# Reshaping a nanobody against spore protease YyaC

Target, spore protease YyaC from Bacillota: MPAFKINHAIPDASDQIRNQIINLLSETVSNRPLLVVCIGTDRSTGDSLGPLAGSRLQTLLPDGDCPVYGTLENPVHAVNLADTLQSIQQLYHNPCIIAIDACLGQLNSVGMISVASGPLRPGAGVNKNLPEIGDLHITGIVNVGGFMEYFVLQNTRLSLVMKMAECIAQTLAETLPVFLPAANRKDTRYKPVRFETNYLR

Starting nanobody (VHH): EVQLVESGGGLVQPGGSLRLSCAASDYTLSDFLVGWYRQAPGKGREFVAAINWGGITHYADSVKGRFTISRDNSKNTVYLQMNSLRAEDTAVYYCAALDTTPEVKLYWGQGTQVTVSS

Backbone model:
């Protein structure tokens, strides 16, 4: 299948990413619980794309509407990925998972966001033993591959990674409610609402 | 135009030493990730050593303990000290620099020949 890639910085990047996610989820989500797993840590800038996107997405989504795993405070990474997947399988029957991770790519692809069906293998090309994850995946190409890859990941500009994470998180926050049935319109009689986190700047 | 310029190559006997230099004409290398690659006749290009802006280094297994990469930001130069040279180290050595500020750019030098012969 041809890979969808788009530069995060073009004016309509969010719209194109949104349309791609809608196309893939419409074929995949059905009546399955929908959740997001963001992979990475803040121990290197290039590996922080996932947890940055996860933390931002969690602030943009109403509580309980779409579970988000992998944040800056509670990252999902090589050591705990298998346990995290097991916990998800215990909590949700046949979940539809959107996986998010950083990767390295061709020089002219740096800054691009890719969206594809099927699982990804986490680790941005540096750890080949991690389990596959996701029914679809979003990857950000944060730096060049094939050139000192461990070193490059640690020397990736945080400003680029943050811009890409914001693009991913904003796009998901605008897109996922389309696939969350009555949850985004739930009757509020049963849930206390303390304040509206989604209205922050 | 911005160019990386390698120097210090030459002919040396086995067990000898050479120091390669990599300098940039129009760029300050202090913020770059800089590395050395080499290419022997009839072979693909292989990684040798790299150094980041903070002085953290990485080496190919084949050169660990014999080669040392360093930088001198006051001279805008990255060095590769090659000791205990072997015939298998014969190659053209290329400097490469990766700048990720503000855009990702990768620059290569023209190469300098190192020949180790008995």

The target site includes helix residues L107, F151, V152, N155, L160 and K163, and loop residues N143, V144, F147, M148 and R157. Numbering is sequential along each chain, without an antibody scheme.

All structures and outcomes here are model predictions, and experiments could tell a different story. Each trial mutates the reference, the best nanobody so far. The first reference is the starting design, which has no reliable modelled pose.

## Trial 1

Problem: N52Y/T100F puts aromatic rings in CDR2 and CDR3. What is the predicted net effect on binding?

Solution: A net loss. Neither design docks convincingly, so contacts cannot explain it.

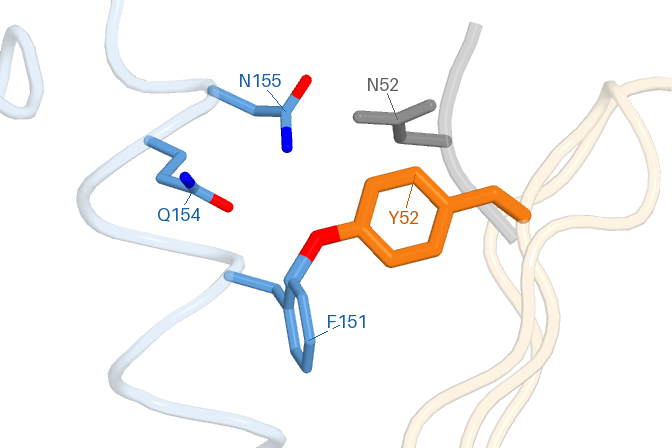
N52Y near target F151, Q154 and N155, with the old side chain gray, the new one orange and target residues blue. These views use one predicted model apiece and draw its polar contacts as dashes; the text counts only contacts that most of the models share.

## Trial 2

Problem: W53E/V104N trades hydrophobic side chains in CDR2 and CDR3 for polar ones. Would it hurt how the binder sticks?

Solution: Yes, it is predicted to hurt. The pose stays uncertain, and neither mutation can be singled out.

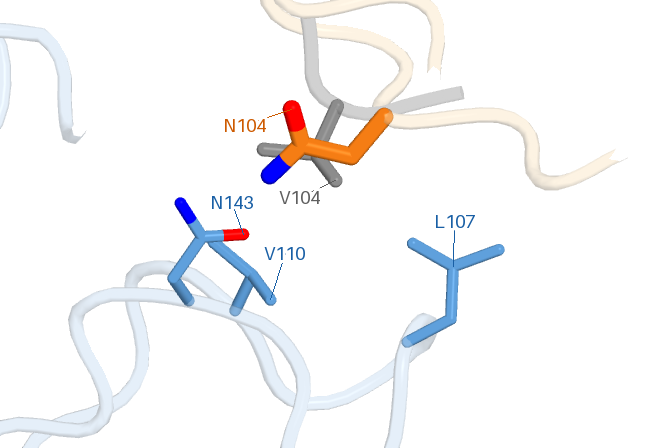
V104N near target L107, V110 and N143.

## Trial 3

Problem: I56L/L98Y reshapes a CDR2 side chain and enlarges one in CDR3. Would the binder's grip suffer?

Solution: Yes, modelled binding weakens, with no trustworthy pose to show why.

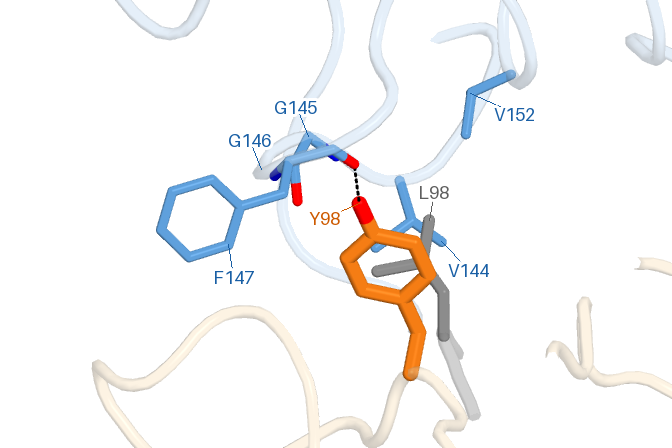
L98Y near target V144, F147 and V152, with the old binder laid onto the new pose.

## Trial 4

Problem: L33F/P102G adds a ring to CDR1 and loosens the CDR3 backbone. Is binding diminished?

Solution: Yes, the prediction is diminished binding. Placement remains unresolved, and the starting design stays the reference.

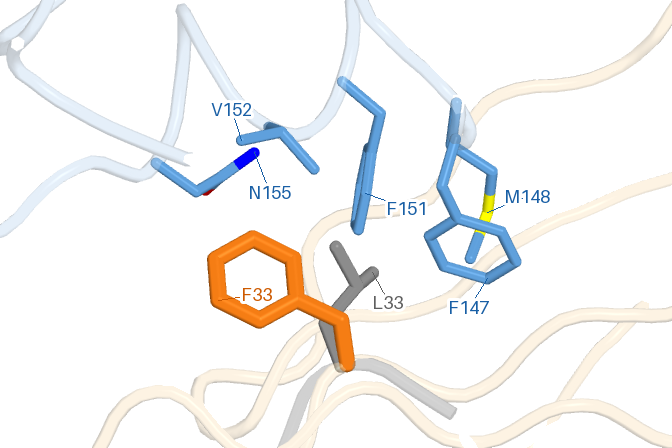
L33F near target F151, V152 and N155.

## Trial 5

Problem: T100Q replaces a short CDR3 side chain with a longer amide. What's the binding verdict?

Solution: Favorable: stronger predicted binding, and a credible pose emerges. Q100 hydrogen-bonds to target N143 and the backbone of target N155, and lies against target R157. Glutamine probably reaches polar partners that threonine cannot. This becomes the reference.

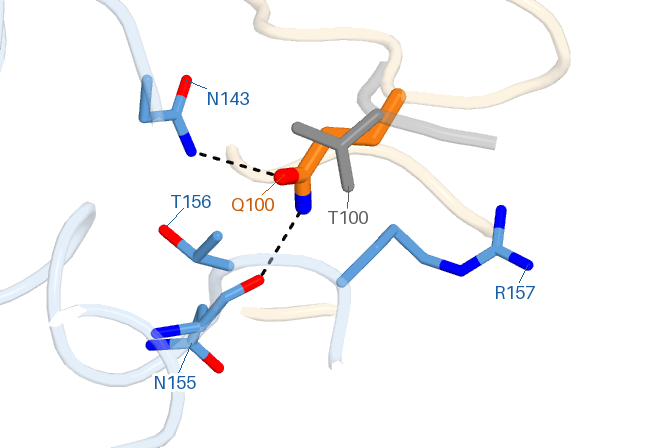
T100Q with target N143, N155, T156 and R157.

## Trial 6

Problem: L98M/Q100Y alters the leucine resting on target V144 and V152 and the glutamine bonded to target N143 and N155. Is the binder less effective?

Solution: Yes, less effective in the model, and the pose becomes unreliable. Tyrosine probably cannot reproduce the amide's hydrogen bonds, though L98M may share the blame.

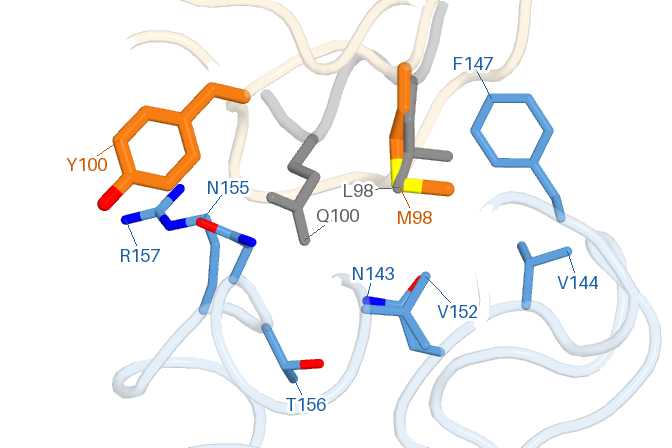
L98M/Q100Y with target N143, V144, V152, N155 and R157.

## Trial 7

Problem: Binder V34 has no steady target contact, while N52 sits against target F151 and hydrogen-bonds to target N155. What is the net effect of V34Y/N52Y?

Solution: A predicted net loss, with no dependable pose. A ring may be too bulky at 52, but V34Y could also disturb the nanobody's core.

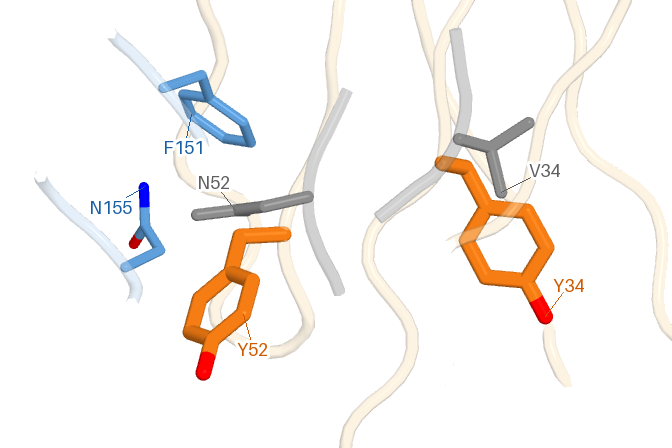
V34Y/N52Y with target F151 and N155.

## Trial 8

Problem: Binder I56 only grazes target F151. Would I56M hurt binding?

Solution: No, the model suggests no real effect. Methionine packs against F151, but extra contact at this apparent edge of the interface seems to add little. The reference keeps I56.

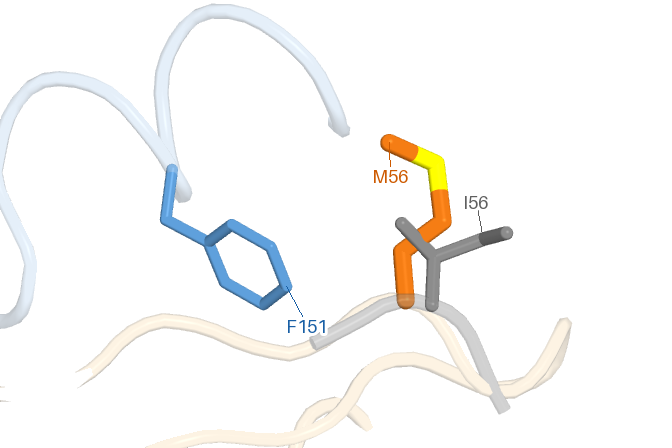
I56M with target F151.

## Trial 9

Problem: N52Q lengthens the amide that meets target F151 and N155 by one carbon. Would it hurt the binder's grip?

Solution: Yes, predicted binding weakens and the pose is no longer secure. Since the amide chemistry is unchanged, asparagine's shorter reach probably matters, which also fits the losses in both tyrosine variants.

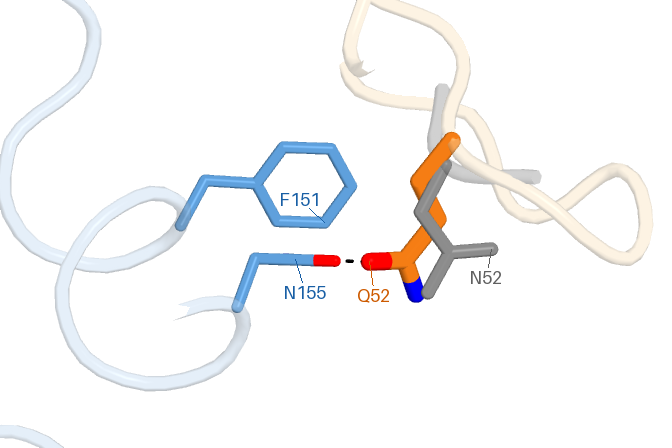
N52Q with target F151 and N155.

## Trial 10

Problem: Binder I51 brushes target F151, and P102 makes no lasting contact. Is binding diminished in I51T/P102E?

Solution: No; computed binding is enhanced, and this becomes the reference. T51 still only brushes F151 and E102 has no steady partner, but the backbone of binder T101 gains a hydrogen bond to target R157. Replacing proline may let CDR3 settle differently, though this trial cannot separate the mutations.

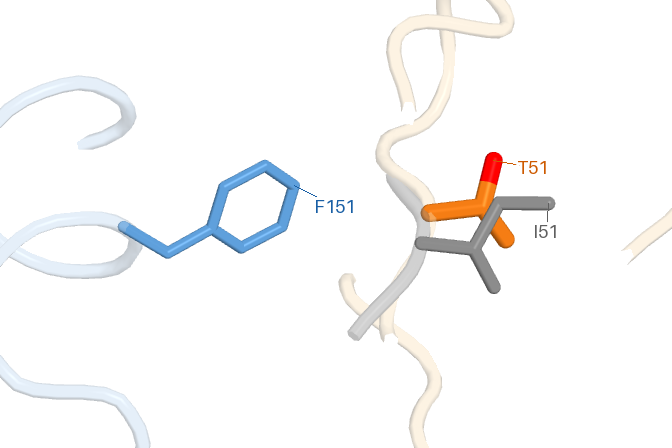
I51T with target F151.

## Trial 11

Problem: Binder L33 packs against target V152 and N155, while I56 skims target F151. What's the verdict on L33K/I56V?

Solution: Unfavorable: much weaker predicted binding, without a reliable pose. Burying lysine's charge against valine is the likelier cause, although I56V is not tested alone.

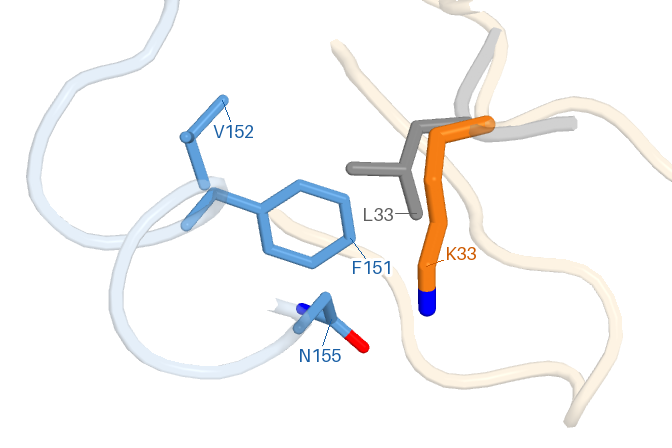
L33K near target F151, V152 and N155, with the variant laid onto the earlier design's pose.

## Trial 12

Problem: In the present reference, I56 still has only glancing contact with target F151. Does I56M render this binder less effective?

Solution: No; it is about equally effective in the model. M56 again packs on F151 without clear benefit and is not kept.

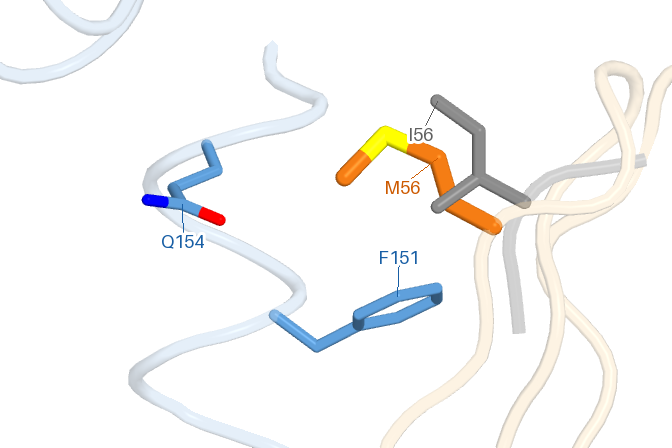
I56M with target F151 and Q154.

## Trial 13

Problem: L33N/W53L changes the leucine against target V152 and N155 and a tryptophan that lightly touches N155. What is the net effect?

Solution: A large predicted loss, and the docking turns uncertain. Lysine, asparagine and phenylalanine at 33 all appear in poorer designs, suggesting that leucine's size and nonpolar character both matter. Each comes with a second mutation, however.

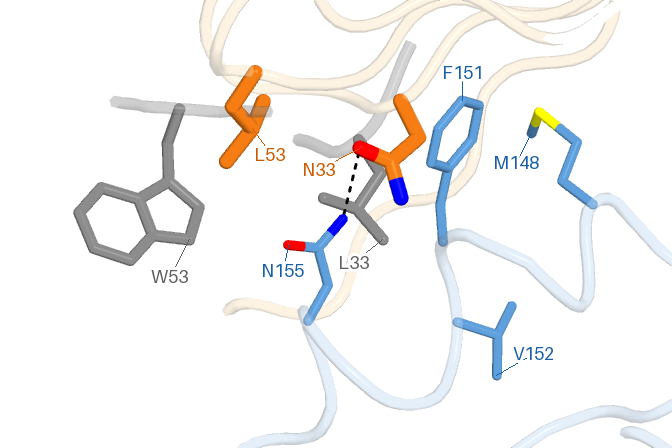
L33N/W53L with target M148, F151, V152 and N155.

## Trial 14

Problem: T51I restores the original residue where threonine just reaches target F151. Would it hurt binding?

Solution: No, likely no real effect on predicted binding. I51 makes the same faint contact, while binder L98 loses its packing on target V144. This points to P102E as the main source of the gain in trial 10. The reference keeps T51.

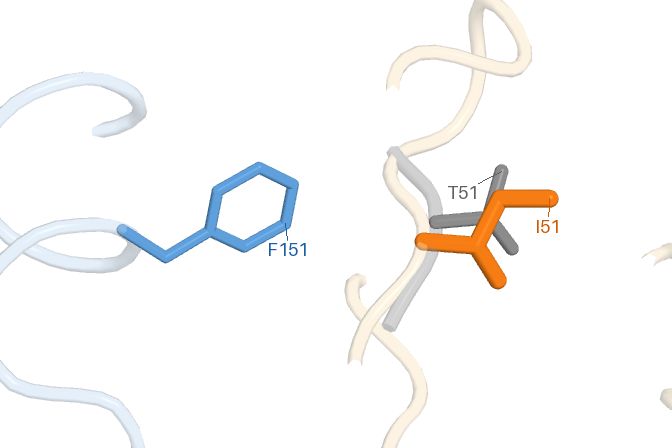
T51I with target F151.

## Trial 15

Problem: Binder V104 rests on target L107 and V110. Would V104P hurt the grip?

Solution: No, modelled binding holds steady. Proline covers the same two residues, so either small nonpolar side chain seems adequate. Binder L98 loses contact with target V152, and binder T101 loses its bond to target R157, at no evident cost. V104 stays.

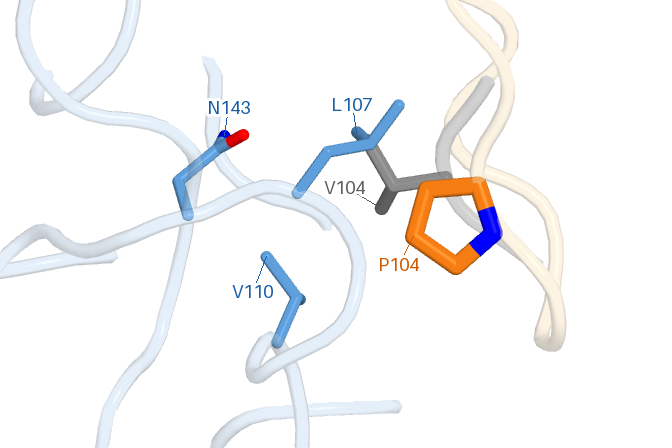
V104P with target L107, V110 and N143.

## Trial 16

Problem: Binder G35, in CDR1, scarcely touches target M148. Is binding diminished in G35L?

Solution: Yes, it is predicted to fall. L35 packs on target F147, but binder L98 loses contact with target V152. Glycine may leave room that the target needs, so the added bulk could disrupt the surrounding fit. G35 stays.

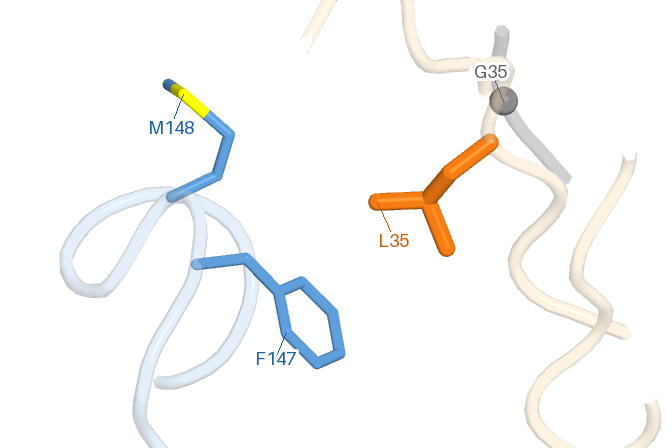
G35L with target F147 and M148.

## Trial 17

Problem: Binder E103, in CDR3, has no consistent target contact. What's the verdict on E103P?

Solution: Favorable: stronger predicted binding, giving a new reference. P103 has no steady contact either, but binder E102 now packs on target L160 and forms a salt bridge with target K163. Binder Q100 gains a hydrogen bond to the backbone of target R157, while the backbones of Q100 and T101 lose theirs to R157. The packing of binder L98 on target V152 also goes. Proline probably stiffens the loop in a shape that presents E102 to its partners.

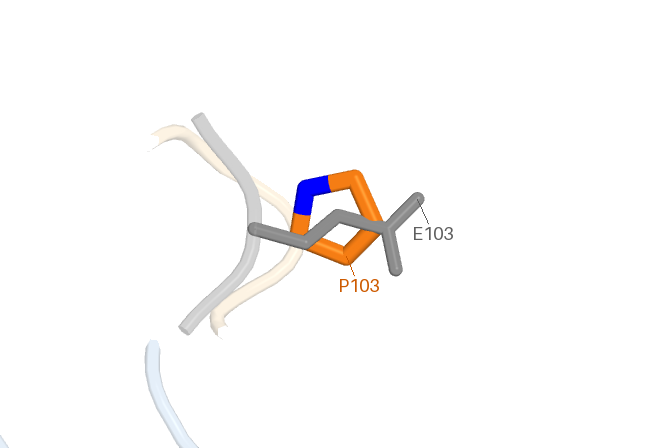
E103P, with no target residue close enough to be drawn.

## The best design

The best design carries I51T/T100Q/P102E/E103P. Its predicted binding is far better than the starting design's, and its modelled interface is moderately confident.

Final sequence: EVQLVESGGGLVQPGGSLRLSCAASDYTLSDFLVGWYRQAPGKGREFVAATNWGGITHYADSVKGRFTISRDNSKNTVYLQMNSLRAEDTAVYYCAALDQTEPVKLYWGQGTQVTVSS

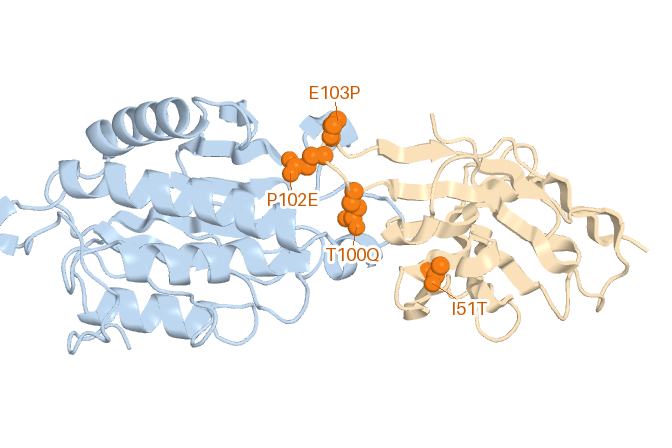
The final complex, with the target pale blue, the binder pale orange and side chains that differ from the start as orange spheres.

## What this target wants

The predictions favor nonpolar and aromatic cover for target F147, M148, F151 and V152. Binder Y37, A96, L106 and W108 surround F147, and Y37 also hydrogen-bonds to the backbone of M148. Binder F47 and A50 meet M148, while A50, N52 and H58 meet F151. Of these binder positions, only 52 is varied, so the others' roles rest on the modelled structure. Leucine appears to suit binder position 33, against target V152, and valine or proline suits 104, against target L107 and V110.

The favored polar contacts need the right reach: asparagine at binder 52 for target N155, glutamine at 100 for target N143 and the backbones of N155 and R157, and glutamate at 102 for target K163, apparently positioned by proline at 103.

The predictions argue against bulk at binder 35 and a longer side chain at 52. Less certainly, they disfavor rings at 100 and polar, charged or aromatic replacements at 33. Extra packing from 56 brings no computed gain, so more contact alone does not make a better design.